The target is a glutaredoxin domain-containing protein from Fungi incertae sedis. Glutaredoxins are small enzymes that use glutathione to reduce disulfide bonds. The binder is a nanobody, a single antibody domain that usually reaches its target through three loops, CDR1 to CDR3. Every structure and every change in binding described here was computed by a model; none was observed in an experiment.

Target sequence: MPVKKLLLDLIQKNSTMVFSKSYCPFCNTAKKALSQHKYDFKALELDLEPNGDKIQAQLQALTGQTTVPNIFINQKHIGGCDALLKKLSLENV

Starting binder sequence: EVQLVESGGGLVQAGESLRLSCAASGSLSPISVMGWYRQPPGKQREGVAAILRDGNKNYAESVKGRFAISKANAKNTVYLQMNSLRPEDTAVYYCKVMDSFDIYWGQGTQVTVSS

Here is the predicted structure of the unmutated complex.
Amino acid sequence: MPVKKLLLDLIQKNSTMVFSKSYCPFCNTAKKALSQHKYDFKALELDLEPNGDKIQAQLQALTGQTTVPNIFINQKHIGGCDALLKKLSLENV
Amino acid sequence: EVQLVESGGGLVQAGESLRLSCAASGSLSPISVMGWYRQPPGKQREGVAAILRDGNKNYAESVKGRFAISKANAKNTVYLQMNSLRPEDTAVYYCKVMDSFDIYWGQGTQVTVSS
């Protein structure tokens, strides 16, 4: 399926990958935290993608997570905003 | 506009305690993370302790068991209880607050631990 291949390619090609919705405050918090800690990241805004619902369904199948932001670092699933904030909470800025 | 007011720093002897506090005021959205960083003389700033909105806490290994972070949600205030202080804890301590829009830093408070 093209959606699953797109999803896996994005995760593989980007050291930090954020599946996001453009209006979501937690997504914006996650992106701000990543930028503050000097992470290069790619975001895909699911609400703006033609196949956003299918991509989100594939994310749930892959990770068990139904929510955004849905974050991968070095191809490992980190989780959502709270998981990211915990990982970053003591890192130097 | 958001303001952070830090207090509680000072000069103490090794083995003594200090309690830092940081009150956040102004137009804040719900706070995601509150925490403390420190910058020892001639070194990079390092994370000390953080408390997340769900109450989960994180500590640097060098302070674990000696420092305790807590918060008063109604006052948007974070505290750092620093016990059994050592000369190597000497640093400028900075409050950090993150809400859903931005990250805010205090101006810092000096903690000096003499031997």
């Amino acid at each position: 399926m093209p959606v699953k291949k797109l999803l896996l390619d994005l995760i593989q090609k980007n050291s930090t990958m954020v599946f996001s919705k453009s209006y979501c405050p937690f997504c914006n918090t996650a992106k701000k935290a990543l930028s503050q800690h000097k992470y290069d990241f790619k975001a895909l805004e699911l609400d703006l993608e033609p196949n956003g619902d299918k991509i989100q369904a594939q994310l749930q199948a892959l990770t068990g997570q139904t929510t955004v932001p849905n974050i991968f670092i070095n191809q490992k699933h980190i989780g959502g905003c709270d998981a990211l904030l915990k990982k970053l909470s003591l890192e130097n800025v | 506009e958001v303001q952070l007011v830090e207090s509680g720093g000072g000069l103490v002897q090794a083995g003594e305690s200090l309690r830092l506090s940081c009150a956040a005021s102004g137009s804040l959205s719900p706070i995601s993370v509150m925490g403390w960083y420190r910058q020892p003389p001639g070194k990079q700033r390092e994370g000390v302790a953080a408390i997340l909105r769900d109450g989960n806490k994180n500590y640097a290994e060098s302070v674990k068991g000696r420092f305790a972070i807590s918060k008063a949600n109604a006052k948007n205030t974070v505290y750092l209880q620093m016990n059994s202080l050592r000369p190597e804890d000497t640093a400028v301590y900075y409050c950090k607050v993150m809400d859903s829009f931005d990250i805010y830093w205090g101006q810092g408070t000096q903690v000096t631990v003499s031997s």

Residues are numbered straight along each chain, not by an antibody numbering scheme.

The starting design sat against two helical stretches of the target and its C-terminal tail. In CDR2, L52 lay on target residues L85 and K86, while R53 covered F26 and formed a salt bridge with D82. N56 hydrogen-bonded to K86, and N58 to S89. V33 of CDR1 and M98 of CDR3 both met L85, with M98 also touching A33. I103, at the end of CDR3, rested on Q36. The framework helped too: the Y37 side chain hydrogen-bonded to the backbone of S89 and E91, the R45 backbone bonded to N92, and W105 covered V93.

Each variant below was built on the running best, which at first was this starting design.

### Variant 1: L52I

Predicted binding by the L52I variant surpassed that of the running best, so L52I was carried forward. Position 52 is in CDR2, and the new isoleucine kept the old leucine's contacts with L85 and K86 of the target. Nearby, R53 and D54 now also lay against D82. Leucine and isoleucine are equally greasy and similar in size, so the gain may come from a better fit of shape, though the contacts alone do not prove it.

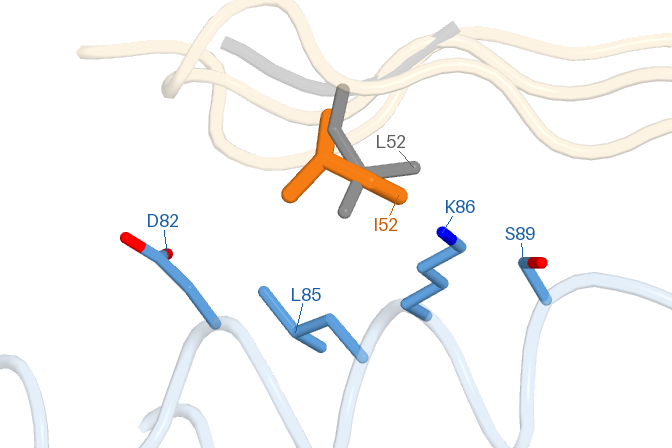
L52I in close-up, with the old side chain in gray, the new one in orange and target residues D82, L85, K86 and S89 in blue. In every panel, a dashed line is a polar contact in that particular model; only those that persist from model to model count as bonds in the text.

### Variant 2: R53S

The R53S variant was predicted to show far weaker binding than the running best, which stayed as it was. R53, in CDR2, had covered the target's F26 and paired its positive charge with the negative charge of D82. With serine there, the model could not settle on a reliable placement, so no new contacts can be read. A likely reason is that serine is too short and uncharged to replace either interaction.

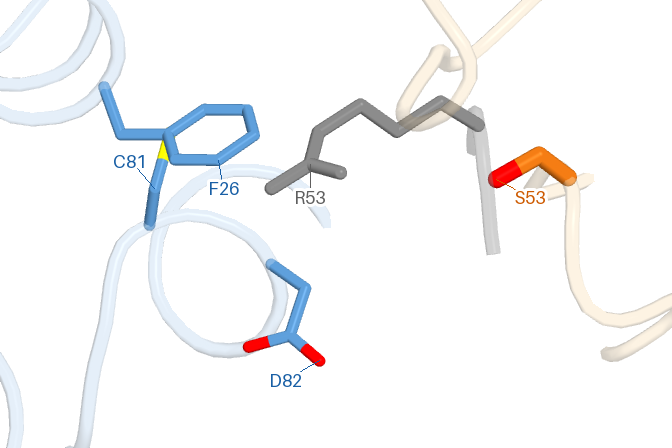
R53S in close-up, with target residues F26, C81 and D82.

### Variant 3: I52F

When I52F was introduced, what the model foresaw was much looser binding, and I52 was kept. The phenylalanine still met K86 but exchanged L85 for S89. There were gains elsewhere: D54 formed a salt bridge with K86, K96 a hydrogen bond with Q36, and the D99 backbone another with T29. Against that, the R45 backbone lost its bond to N92, and R53 no longer lay against D82. The larger aromatic ring probably did not fit where isoleucine had.

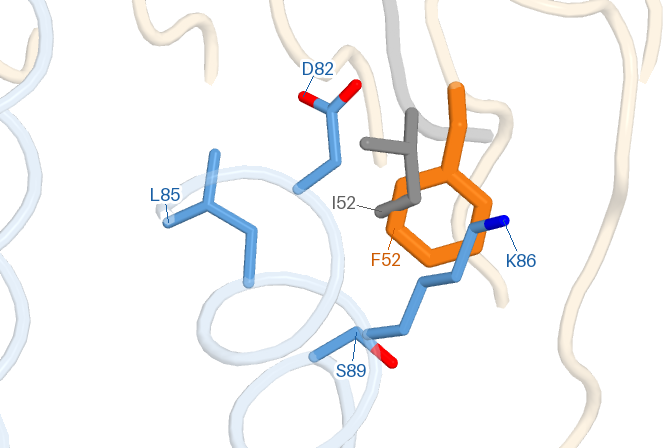
I52F in close-up, with target residues D82, L85, K86 and S89.

### Variant 4: I52S and N56L

Log entry for the I52S, N56L variant: binder likely far looser than the running best, which was retained. Before the change, I52 rested on L85 and K86, and N56 lay along K86. Neither replacement could be placed with confidence. Small, polar serine gives up greasy contact with L85, which may have hurt, but the two mutations were made together and their effects cannot be separated.

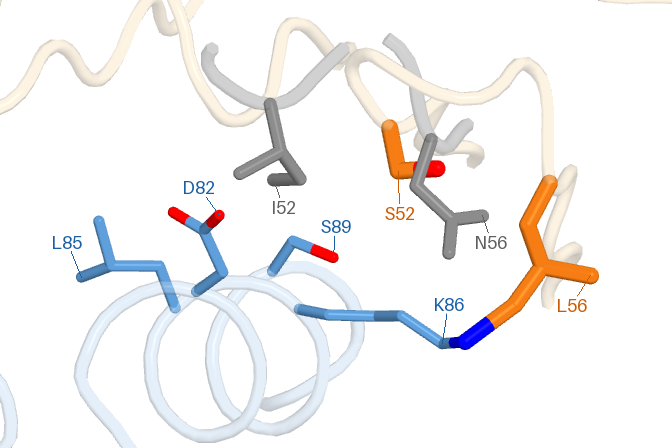
I52S and N56L in close-up, with target residues D82, L85, K86 and S89.

### Variant 5: A50G

With A50G engineered into the binder, the target was predicted to find it a far looser partner, so alanine stayed. A50, in CDR2, had made only slight contact with S89 and L90 of the target, and the glycine variant gave no trustworthy pose. So small a contact does not explain so large a predicted loss. Glycine makes a backbone more flexible, and a less well-held loop is one possible cause.

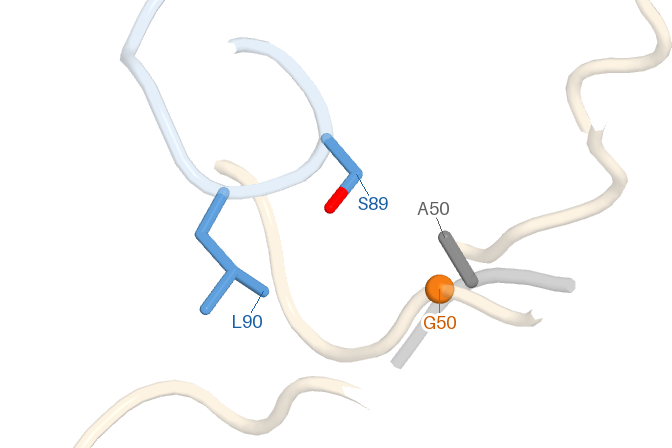
A50G in close-up, with target residues S89 and L90.

### Variant 6: A50I and R53H

Once A50I and R53H were made, the binder was expected to grip the target far more loosely than the running best did. Neither was kept. The first put a bulky side chain where A50 had just grazed S89 and L90; the second replaced the arginine that covered F26 and paired with D82. The model reached no dependable arrangement for the pair. Crowding at position 50 is plausible, but this variant cannot show which mutation did more harm.

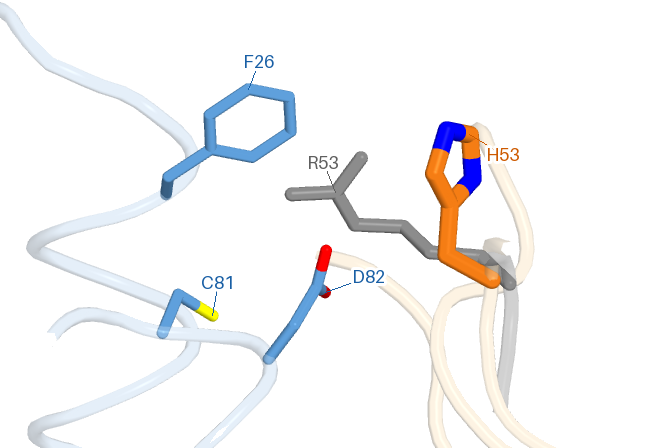
R53H laid onto the earlier design's pose, with target residues F26, C81 and D82.

### Variant 7: R53L and Y59H

Predicted binding by the R53L, Y59H variant trailed that of the running best by a wide margin, and both mutations were dropped. L53 touched D82 and L85 but lost the cover over F26 and the salt bridge. H59 grazed L90 much as Y59 had. I52 gained contact with S89, while the R45 backbone lost its bond to N92 and D54 moved away from D82. Leucine can touch D82 but offers it neither a charge nor a hydrogen bond, which may account for part of the loss.

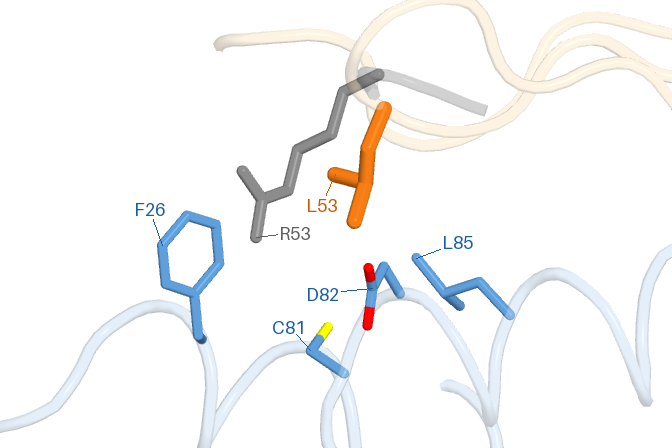
R53L in close-up, with target residues F26, C81, D82 and L85.

### Variant 8: I52F and S100D

The I52F, S100D variant was predicted to show far weaker binding than the running best, which again stood. F52 once more lay on K86 and S89 instead of L85. In CDR3, D100 touched F26, and its backbone bonded to T29, where S100 had made only light contact. D54 also paired with K86, but R53 lost its salt bridge with D82 and the R45 backbone its bond to N92. I52F had already been predicted to do badly alone, and the new CDR3 contacts evidently did not make up for it.

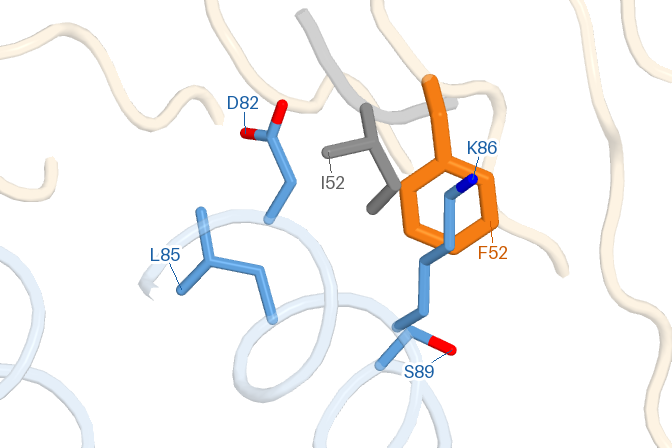
I52F in close-up, from the variant that also carried S100D, with target residues D82, L85, K86 and S89.

### Variant 9: V33I and K96I

When V33I and K96I were introduced, what the model foresaw was much looser binding, so V33 and K96 remained. V33, in CDR1, had rested on L85, and K96, in CDR3, had lightly touched H37 and V93. No credible pose emerged for the new pair. V33I keeps the greasy character but adds bulk, so tight space beside L85 is one possibility. The loss of lysine's charge at position 96 is another, and the variant does not decide between them.

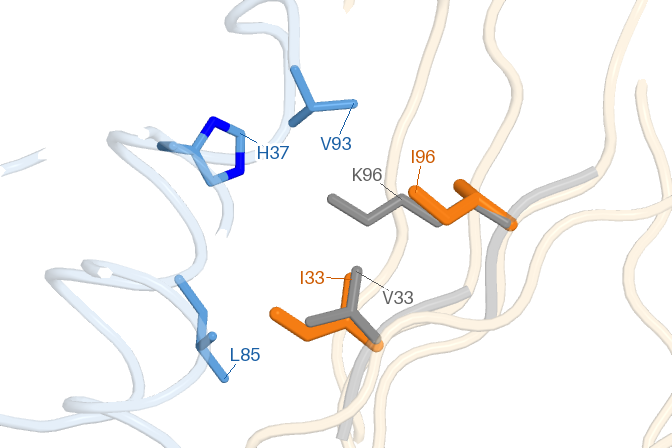
V33I and K96I laid onto the earlier design's pose, with target residues H37, L85 and V93.

### Variant 10: V33R and R53I

Log entry for the V33R, R53I variant: binder likely far looser than the running best, which was unchanged. The mutations set a charged side chain where V33 had met greasy L85, and a greasy one where R53 had paired with D82. The model could not place either with confidence. Both swaps look like chemical mismatches with their surroundings, though their shares of the loss are unknown.

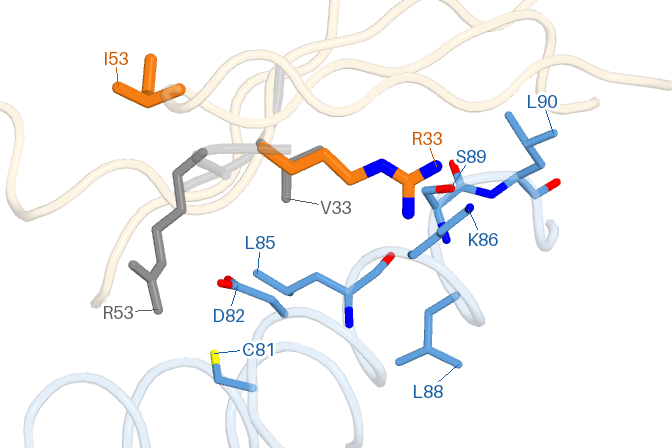
V33R and R53I laid onto the earlier design's pose, with target residues C81, D82, L85, K86, L88, S89 and L90.

### Variant 11: I52N and D54S

With I52N and D54S engineered into the binder, the target was predicted to find it a far looser partner. Neither went forward. I52 had covered L85 and K86, while D54 sat close to D82, a residue of the same negative charge. D54S removed that unfavorable pairing, yet the double variant had no reliable pose. Polar asparagine is a poor match for L85, which may have outweighed any relief at position 54.

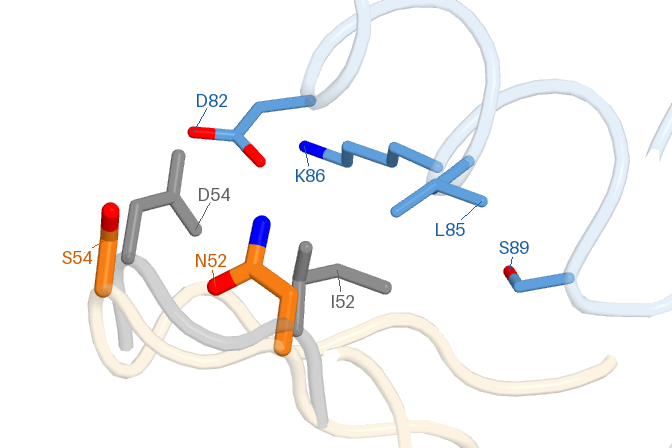
I52N and D54S laid onto the earlier design's pose, with target residues D82, L85, K86 and S89.

### Variant 12: S32R and I103E

Once S32R and I103E were made, the binder was expected to grip the target far more loosely than the running best did, so S32 and I103 were kept. S32, in CDR1, had only brushed T29 and L85; I103 had rested on Q36. Contacts for the replacements could not be read with any confidence. Two small or greasy side chains had become large or charged ones, a plausible source of trouble that cannot be assigned to either position.

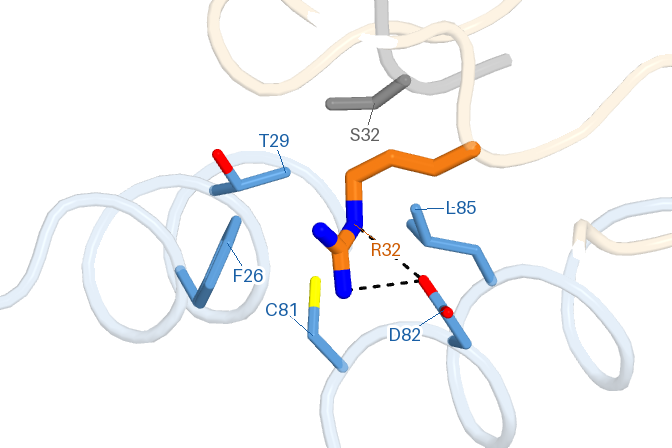
S32R in close-up, with target residues F26, T29, C81, D82 and L85.

### Variant 13: N58F and K96L

Predicted binding by the N58F, K96L variant trailed that of the running best by a wide margin, and both mutations were set aside. The N58 side chain had hydrogen-bonded to S89 and to the backbone of K86 while resting on L90. K96 had made slight contact with H37 and V93. The new pose was too uncertain to interpret. Phenylalanine's side chain cannot form ordinary hydrogen bonds like those of N58, a likely cost, but K96L may have contributed.

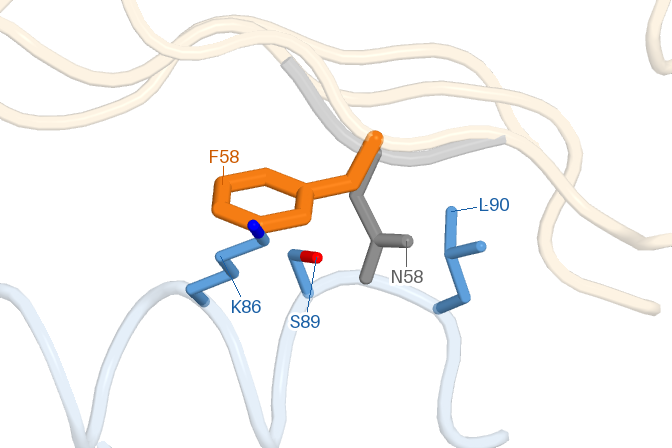
N58F laid onto the earlier design's pose, with target residues K86, S89 and L90.

### Variant 14: R53H and I103T

The R53H, I103T variant was predicted to show weaker binding than the running best, a clear loss but not a drastic one. R53 and I103 stayed. H53 hydrogen-bonded to D82 but gave up the salt bridge and the contact with F26. T103 hydrogen-bonded to Q36, which I103 had simply rested on. I31 now reached F26 and T29, and A50 met S89, but M98 lost L85. The new hydrogen bonds probably did not repay the lost contacts.

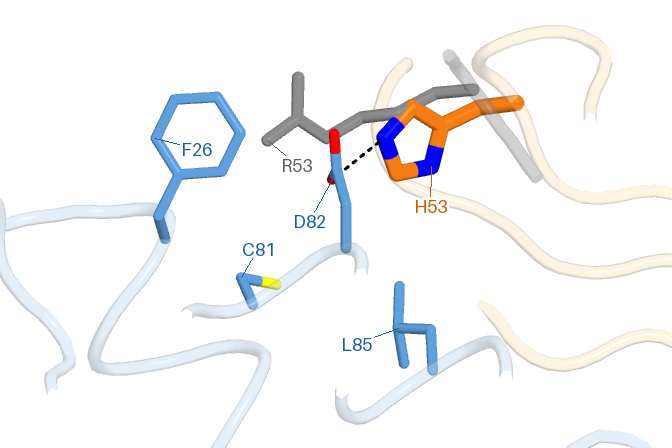
R53H in close-up, with target residues F26, C81, D82 and L85.

### Variant 15: N58I and I103S

When N58I and I103S were introduced, what the model foresaw was much looser binding, and the running best held. N58I took away the side chain that bonded to S89 and the K86 backbone; I103S took away the greasy one on Q36. Again the model offered no firm placement. Isoleucine's side chain cannot hydrogen-bond, which fits a loss at position 58, but I103S was present too.

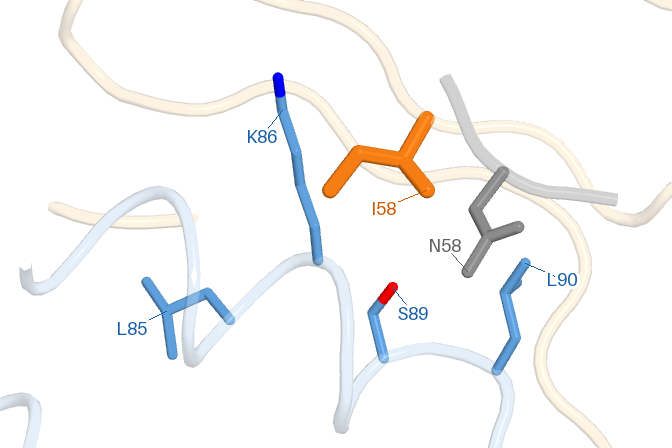
N58I in close-up, with target residues L85, K86, S89 and L90.

### Variant 16: R53Y and F101G

Log entry for the R53Y, F101G variant: binder likely far tighter than the running best. Both mutations were carried forward. Y53 kept the contacts with F26 and D82, added C81 and L85, and used its side chain to hydrogen-bond to the D82 backbone in place of the salt bridge. In CDR3, F101 had made a backbone hydrogen bond to K32, whereas G101 only skimmed T29, K32 and Q36. I31 now reached P25, F26 and T29. Tyrosine is both aromatic and polar, which suits this mixed patch, but F101G was never tested apart from it.

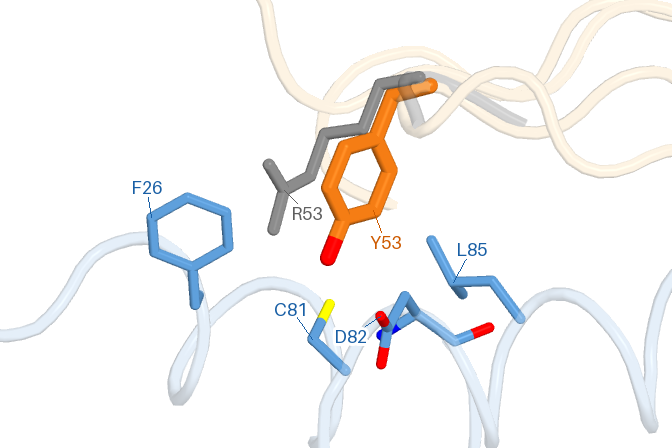
R53Y in close-up, with target residues F26, C81, D82 and L85.

### The overall best

The last variant was the overall best, with L52I, R53Y and F101G, and it was predicted to bind far more tightly than the starting design.

Final binder sequence: EVQLVESGGGLVQAGESLRLSCAASGSLSPISVMGWYRQPPGKQREGVAAIIYDGNKNYAESVKGRFAISKANAKNTVYLQMNSLRPEDTAVYYCKVMDSGDIYWGQGTQVTVSS

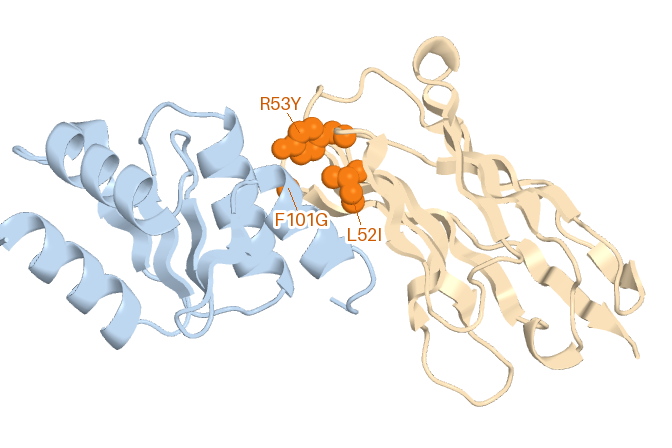
The whole final complex, with the target in pale blue, the binder in pale orange and the side chains that differ from the start shown as orange spheres.

### What this target wants from a binder

The predictions favor a CDR2 that matches the helix carrying D82, L85 and K86. At position 52 they favor a medium-sized greasy side chain, with isoleucine ahead of leucine. Phenylalanine did badly alone, and serine and asparagine did badly in company.

Position 53 needs a side chain that covers F26 and also bonds at D82. Arginine did both, and tyrosine did both in the best design, though F101G shares the credit. Serine failed alone; leucine, isoleucine and histidine lost in pairs.

The predictions favor keeping alanine at 50, since glycine failed alone and isoleucine failed beside R53H. They also favor asparagine at 58, where it bonds to S89 and the K86 backbone. Greasy replacements lost there, though always with a second mutation.

Around this core, V33 and M98 supply greasy contact at L85, I103 rests on Q36 and V93, and D102 pairs with K32. Y37, R45 and W105 hold the target's tail. The replacements tried at 33 and 103 all lost, but only in pairs, so the case for valine and isoleucine there is suggestive. What the predictions most clearly warn against is a bulky ring at 52, a short side chain at 53 and glycine at 50.